Client: What surface does the binder cover on this CLASP N-terminal domain-containing protein from Suillineae?
Target: MVAGIRSLSRPINHAMNSERSRLSGSAIELVNALLAGLGSSFEPLVSLFMPTLLGLCGRTNKVFTSRAKACILAVIENTQLPSILPYLADSLTQKSAFLRLVAAEGVLACLNCFNPPDIEKDTRARLIEDVIKLTARDASADVRRAGKMIFEAYKALLPDRVERLVPKDSTHDIHC
Starting binder: MRERLYEALRRFARDMTGLPVEFEEDGDVITVRMRGDERRVRAGADENVELVKAVLELVFAEDPSVELAFD

This is the structural model for those sequences.
């Protein structure tokens, strides 16, 4: 089951990375179809495909970036796996503003889809708090806007932690 | 669900090789055919994984770890 898919990940990832747009697209659609069939059983495949999908979001051609973004969001929505959060957080330090935006939108999707106990764990709460701080000072206005939405979703989920998050110094977050 | 996977696999095979892949359902067995070769897949909880594996084996001539350069 999972072991059989591990051996298939290299050819699929290679096809997704192809400069041939049709081939890259059809490979991403294979990942979408696996996700639809596996649901939460997709978890062992996250580490195999997520780095490639995020890497595609750093390209300049929006045909590649838009398909990869859609697949990433579908993975988040259909698996509800907190283990995706570190991949998204790591992407917030990348040079591509579009990739940073996808990462921020991905974190927001996690907050909207995940069970509150999975987010309440201290390590995950701290990770999300770090994301809020990073996005608040991002050079991209779109990323800063997504960061504000992340903060509002986080405040709704964990209001007790928000008091520790908001320093008195000026930032985007003047309401807390 | 199965039809979305068939379509994704057909597109992948066509984009990789220019050749069609066909699916024939007979009871709980799905026969996957390409290039005059075939693989049989049993319907069930693992069918999505086994269908992807079968198509990749047919596309890469029985060894999906051996990549073809199409760049």
């Amino acid at each position: 089951m999972v072991a059989g898919i591990r051996s298939l990940s290299r050819p699929i990832n290679h096809a997704m990375n192809s400069e041939r747009s049709r081939l890259s697209g059809s490979a991403i659609e294979l990942v979408n179809a696996l996700l639809a069939g596996l649901g939460s059983s997709f978890e062992p495949l996250v580490s195999l495909f997520m780095p490639t999908l995020l890497g595609l979001c750093g390209r300049t051609n929006k045909v590649f970036t838009s398909r990869a973004k859609a697949c990433i969001l579908a993975v988040i929505e259909n698996t509800q796996l907190p283990s995706i959060l570190p991949y998204l957080a790591d992407s917030l330090t990348q040079k591509s503003a579009f990739l940073r935006l996808v990462a921020a939108e991905g974190v927001l999707a996690c907050l909207n889809c995940f069970n509150p106990p999975d987010i309440e764990k201290d390590t995950r709460a701290r990770l999300i708090e770090d994301v809020i701080k990073l996005t608040a000072r991002d050079a991209s206005a779109d990323v800063r806007r997504a960061g504000k939405m992340i903060f509002e979703a986080y405040k709704a989920l964990l209001p007790d932690r928000v008091e520790r998050l908001v320093p008195k110094d000026s930032t985007h977050d003047i309401h807390c | 669900m199965r039809e979305r996977l068939y379509e994704a696999l057909r597109r992948f095979a066509r984009d990789m090789t220019g050749l069609p892949v066909e699916f024939e359902e007979d009871g709980d067995v799905i026969t996957v055919r390409m290039r005059g070769d075939e693989r049989r897949v049993r319907a069930g909880a693992d069918e999505n994984v086994e269908l992807v594996k079968a198509v990749l084996e047919l596309v890469f001539a029985e060894d999906p770890s051996v990549e073809l350069a199409f760049d």

Consultant: A largely hydrophobic, helical patch near the target's N-terminus. Binder helix 1 lies along target Leu23, Ala27, Leu30 and Ala33, while helix 2 covers Ile5, Leu8, Pro11 and Ile12. All structures and binding outcomes here are computed, not measured.

Client: How do you rate Leu9Lys/Asp15Asn/Asp46Ala/Lys53Tyr in the binder?

Consultant: Very harmful, the predictions say, with no reliable pose. In helix 1, Leu9 rests on target Leu30 and Asp15 hydrogen-bonds to target Ser26; loop residue Asp46 and helix 2's Lys53 touch target Met1 and Leu8. Burying lysine against Leu30 could be costly, but no replacement is isolated.

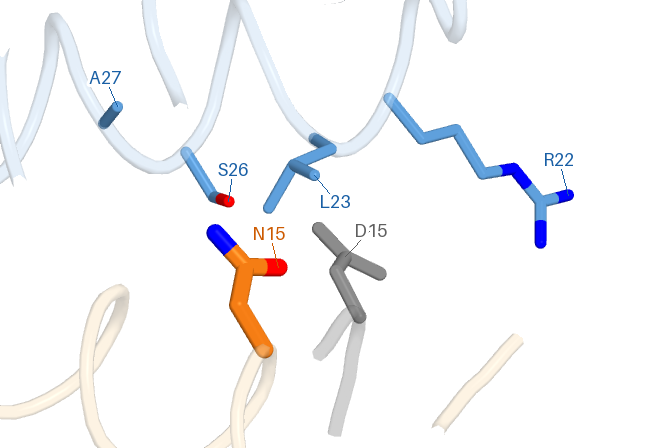
Asp15Asn, overlaid on the parent pose, near target Arg22, Leu23 and Ser26, with old side chain gray, new orange and target blue. Dashes in these pictures mark polar contacts in a single prediction; the text follows the consensus of the predictions, so the two can differ.

Client: Does Phe70Trp reduce binding?

Consultant: No, predicted binding holds. This loop position trades target Arg20 for Pro11 and His14, apparently an even exchange for the larger ring. The parent sequence stays.

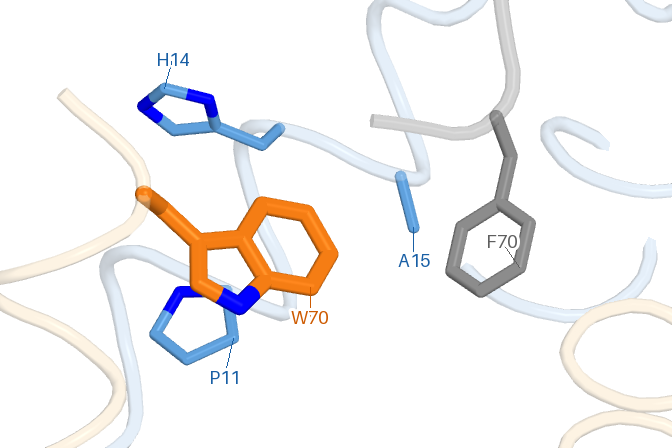
Phe70Trp near target Pro11, His14 and Ala15, with the old binder overlaid on the new pose.

Client: Is binding worse or better with Phe12Ala/Asp46Ser/Leu56Ile/Pro64Gln?

Consultant: Much worse in the model, which cannot place the binder confidently. Phe12, in helix 1, nestles among target Ala15, Leu23, Ala27 and Leu30, a space alanine probably leaves empty. Changing Leu56, which covers target Leu8 and Ile12, may also contribute.

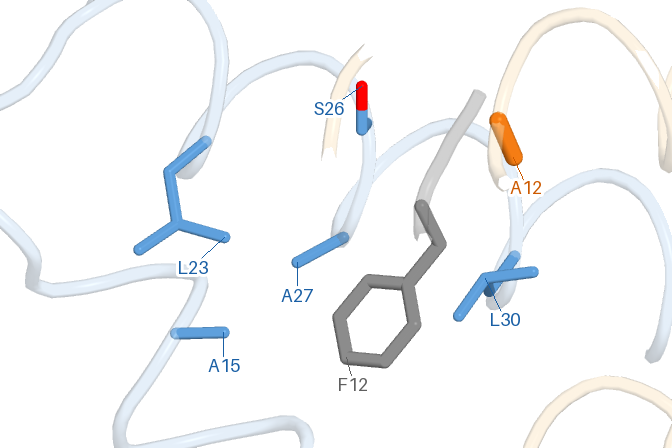
Phe12Ala beside target Ala15, Leu23, Ala27 and Leu30.

Client: How would you rate Val55Ala?

Consultant: Highly beneficial, by prediction, and this mutant becomes the parent sequence. Neither side chain at this helix 2 position keeps contact with the target, yet binder Arg4 gains target Asn32 and Ala33. The smaller residue may let the helices settle differently, though the contacts don't establish that.

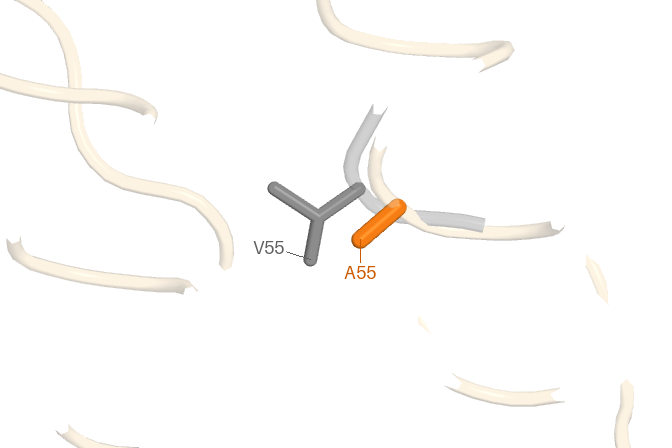
Val55Ala, with no target residue close enough to draw.

Client: Does Phe12Gln/Leu56Phe/Phe70Leu/Asp71Trp weaken binding?

Consultant: Yes, predicted binding falls sharply. Gln12 keeps only target Ala27, and binder Met16 loses target Leu23. Phe56 adds target Pro11 and Leu30, and Trp71 adds Ser7, but these gains may not offset a polar amide in a hydrophobic pocket.

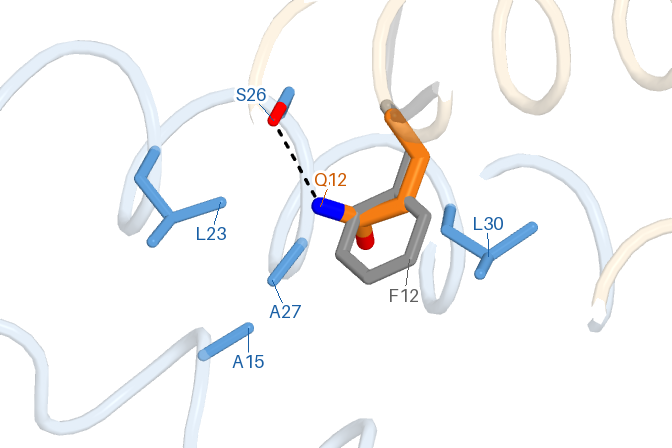
Phe12Gln beside target Ala15, Leu23, Ala27 and Leu30.

Client: Is binding worse or better with Arg11Lys?

Consultant: Neither; it is predicted to be about unchanged, so the parent sequence stands. In helix 1, arginine grazes target Ser26 and Glu29, while lysine rests on Ser26. Either long, positive side chain seems acceptable at this edge.

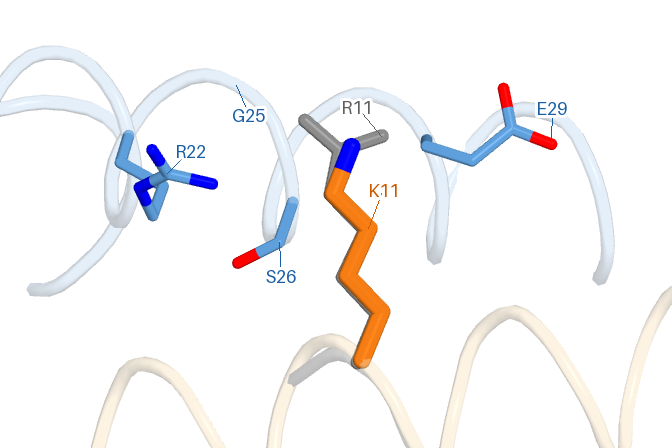
Arg11Lys near target Arg22, Ser26 and Glu29.

Client: What is your rating of Leu5Lys?

Consultant: Very harmful, according to the model. Leucine in helix 1 sits against target Ala33, which lysine only brushes. Binder Arg4 also loses its salt bridge to target Glu29 and its contacts with Asn32 and Ala33. A charge on this nonpolar spot probably unseats the start of the helix.

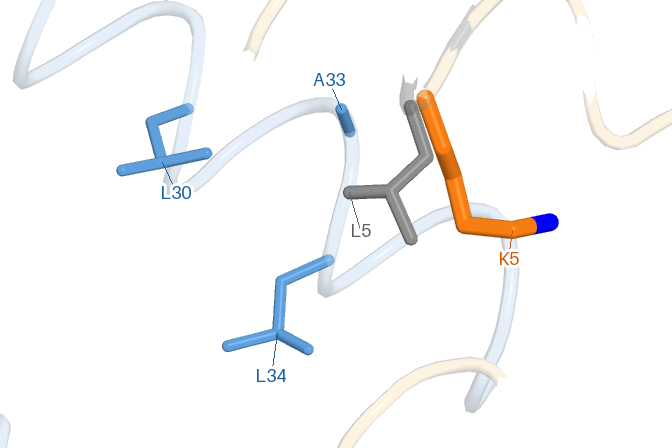
Leu5Lys beside target Leu30, Ala33 and Leu34.

Client: Does Leu5Gln/Phe12Tyr/Phe60Met/Asp71Gln reduce binding?

Consultant: Yes, the computed drop is large. Gln5 still reaches target Ala33, but Tyr12 loses Ala15 and Leu23, perhaps because its hydroxyl suits the pocket poorly. Met60 switches from target Pro11 to Leu8, and Gln71 drops a backbone hydrogen bond with Arg10. Blame could be shared.

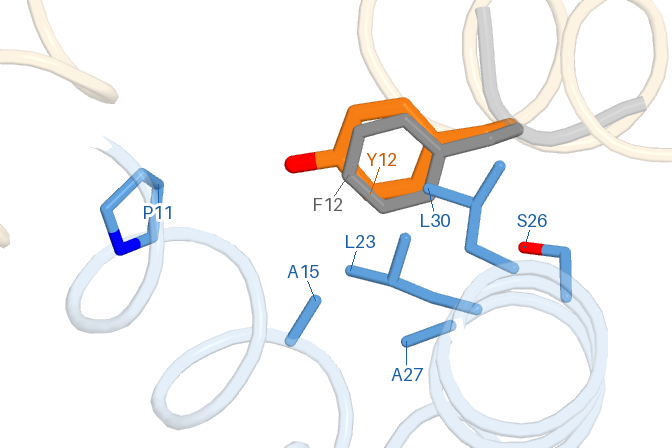
Phe12Tyr beside target Ala15, Leu23, Ala27 and Leu30.

Client: Is binding worse or better with Val52Ile?

Consultant: Far worse, as modelled. This helix 2 residue shifts from target Ile5 to Leu34, and binder Asn48 loses its hydrogen bond to the backbone of target Gly37. One extra carbon may be enough to displace a closely fitted helix.

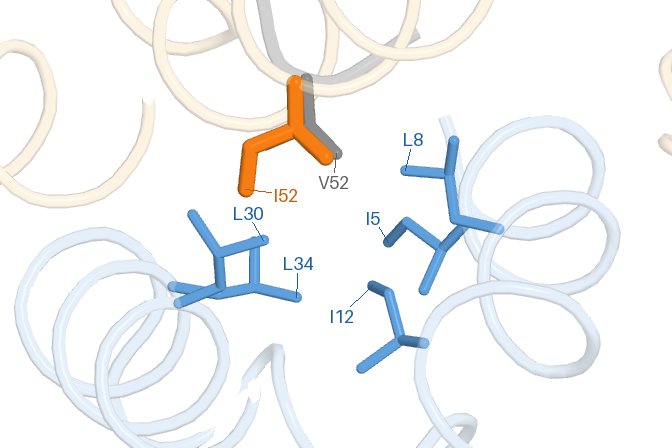
Val52Ile among target Ile5, Leu8, Leu30 and Leu34.

Client: How do you rate Tyr6Ile/Asn48Gly/Val52Ile/Ala55Ile?

Consultant: Strongly harmful, in the prediction. Ile52 reaches target Leu8 and Leu34, but Gly48 abandons Gly37, and binder Leu56 and Phe60 lose target Ile12 and Pro11. Positions 6 and 55 make no lasting contact. Crowding in helix 2 would fit the separate results at 52 and 55.

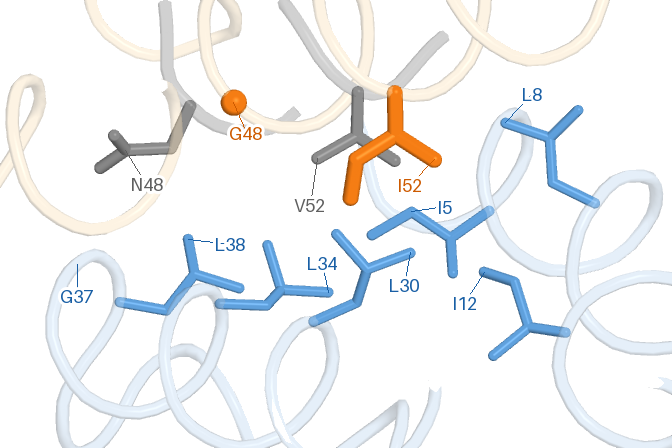
Val52Ile and Asn48Gly near target Leu8, Leu34, Gly37 and Leu38.

Client: Does Phe12Gln/Asp15Ser/Val49Leu/Phe70Thr reduce binding?

Consultant: Yes, severely in the model, and no dependable pose emerges. The mutant removes both the Phe12 ring and Asp15's salt bridge to target Arg22, while altering Val49, which touches target Met1 and Ile5. Losing the ring is a plausible cause, though not isolated.

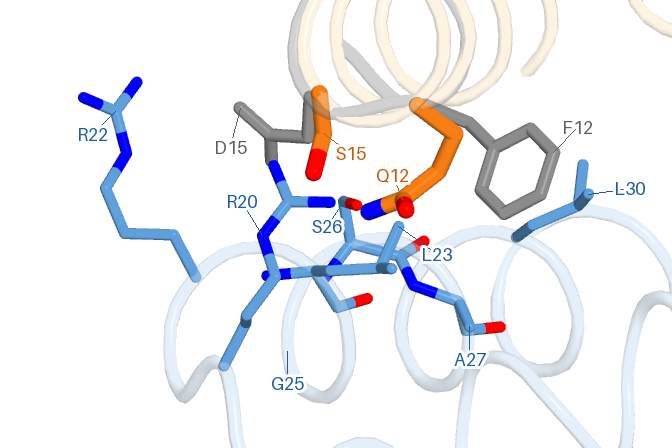
Phe12Gln and Asp15Ser, overlaid on the parent pose, near target Arg22, Leu23, Ser26 and Leu30.

Client: Is binding worse or better with Met16Leu/Val49Ile/Ala61Ile/Phe70Tyr?

Consultant: Better, by prediction, making this the parent sequence. Leu16 keeps target Leu23, while Ile49 in helix 2 moves from Met1 and Ile5 to Leu8, which binder Val52 now touches too. Ile61 and Tyr70 have no consistent contact. Closer hydrophobic packing around target Leu8 may help, but credit belongs to the set.

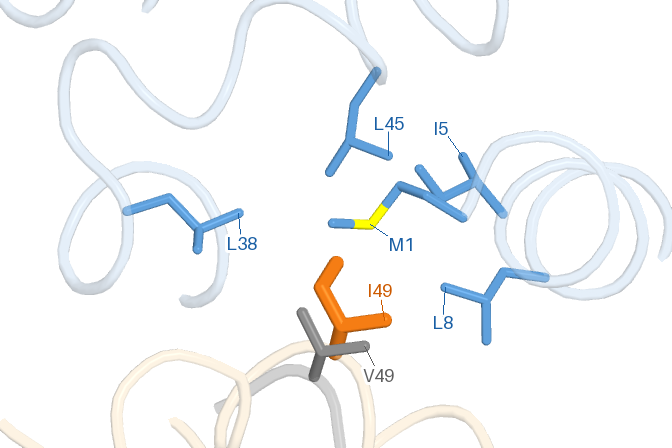
Val49Ile near target Met1, Ile5, Leu8 and Leu38.

Client: How would you rate Arg4Val/Leu16Lys/Ile49Ser/Glu67Asp?

Consultant: Very harmful, as computed. Val4 cannot keep the salt bridge to target Glu29, and the shorter Asp67, in a loop, loses the one to Arg10. Ser49 trades target Leu8 for Ile5, while Lys16 brings charge beside Leu23. Each could cost something.

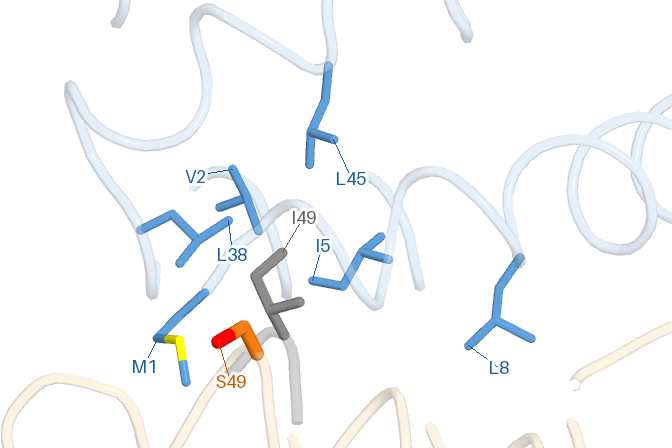
Ile49Ser near target Ile5, Leu8 and Leu38.

Client: Does Arg4Phe/Leu5Glu/Ala8Arg/Leu9Arg weaken binding?

Consultant: Yes, the predicted loss is large, and the pose is uncertain. Binder Leu5, Ala8 and Leu9 cover target Leu30, Ala33 and Leu34, where charged replacements would probably be buried. Phenylalanine also cannot supply Arg4's salt bridge.

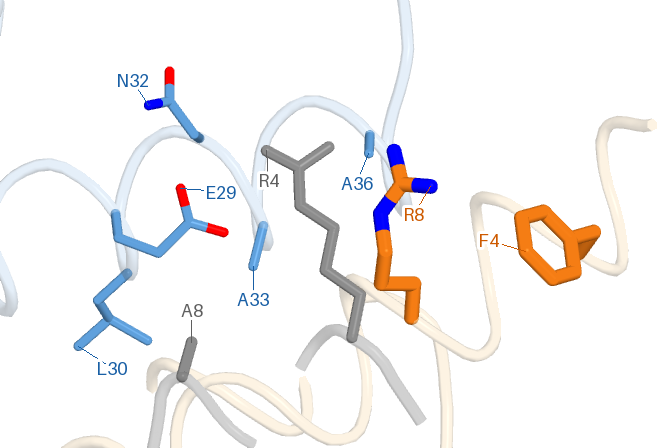
Arg4Phe and Ala8Arg, overlaid on the parent pose, near target Glu29, Leu30 and Ala33.

Client: Is binding worse or better with Arg4Asn/Leu5Met/Phe12Gln/Ala69Leu?

Consultant: Much worse, the model predicts. Met5 keeps target Ala33 and Leu34, but Asn4 loses the Glu29 salt bridge and Leu69 only skims Arg10. Gln12 hydrogen-bonds to the backbone of target Ala27, probably poor compensation for leaving Ala15, Leu23 and Leu30.

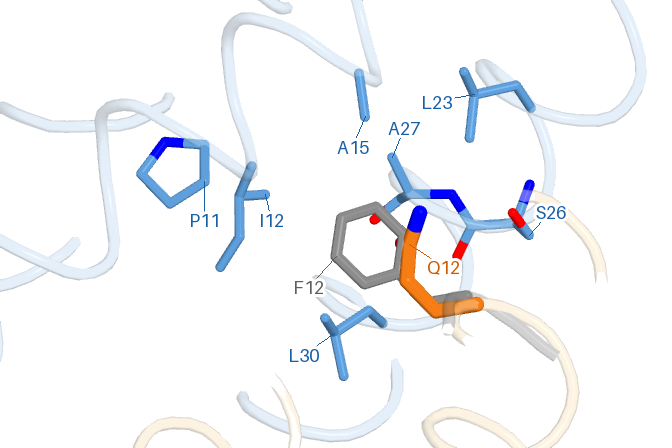
Phe12Gln near target Ala15, Leu23, Ala27 and Leu30.

Client: How do you rate Ala13Val/Asp15Leu/Asn48His/Phe60His?

Consultant: Beneficial, by prediction, and it becomes the parent sequence. Leu15 gives up the hydrogen bond to target Ser26 but keeps the backbone bond with Arg20 and the packing against Arg22 and Leu23, whose carbon-rich surfaces may suit leucine. His48 keeps target Gly37 and Leu38, and binder Val52 gains Leu30. Val13 and His60 make no regular contact, and no replacement is isolated.

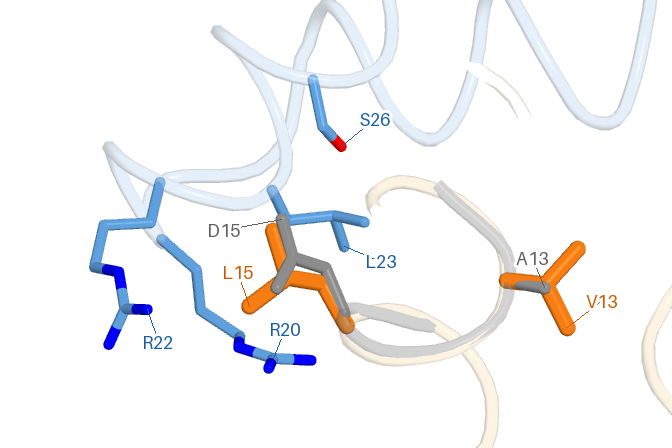
Asp15Leu and Ala13Val near target Arg20, Arg22, Leu23 and Ser26.

Client: Does Leu15Asp/His48Leu/Ile49Arg/Leu56Met reduce binding?

Consultant: Yes, predicted binding falls. Asp15 regains the bond to target Ser26, and Leu48 keeps Gly37 and Leu38. However, Arg49 swaps target Ile5, Leu8 and Leu38 for a hydrogen bond to the Ser41 backbone, and Met56 loses Leu8. The lost hydrophobic cover probably outweighs the new polar bonds.

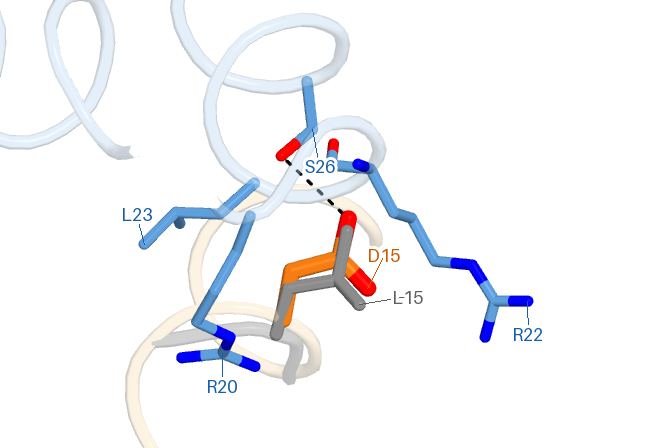
Leu15Asp near target Arg20, Arg22, Leu23 and Ser26.

Client: Which design comes out best overall?

Consultant: The one combining Val55Ala, Met16Leu/Val49Ile/Ala61Ile/Phe70Tyr and Ala13Val/Asp15Leu/Asn48His/Phe60His. It is predicted to bind far better than the start, with a confidently modelled interface.
Final binder: MRERLYEALRRFVRLLTGLPVEFEEDGDVITVRMRGDERRVRAGADEHIELVKAALELVHIEDPSVELAYD

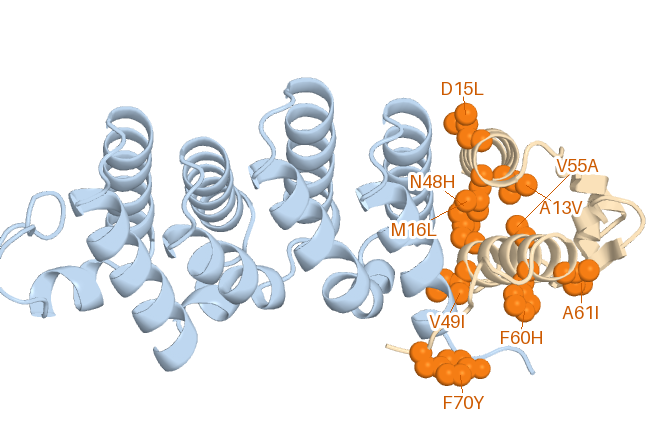
The final complex, with target pale blue, binder pale orange and side chains changed from the start as orange spheres.

Client: What does this target want from a binder?

Consultant: The predictions favor hydrophobic side chains that fit closely. On binder helix 1, that means Phe12 among target Ala15, Leu23, Ala27 and Leu30, with Leu5, Ala8 and Leu9 over Leu30, Ala33 and Leu34, and leucines at 15 and 16 against Leu23. On helix 2, binder Ile49, Val52 and Leu56 surround target Leu8, with a small alanine at 55. At the edges, binder Arg4 and Glu67 pair with target Glu29 and Arg10, while positions 11 and 70 tolerate similar side chains.

They disfavor charge at binder position 5 and extra bulk at 52 or 55. Losing Phe12 or the salt bridges, or putting polar residues at 9 or 49, also looks unfavorable, though that evidence comes only from combined replacements.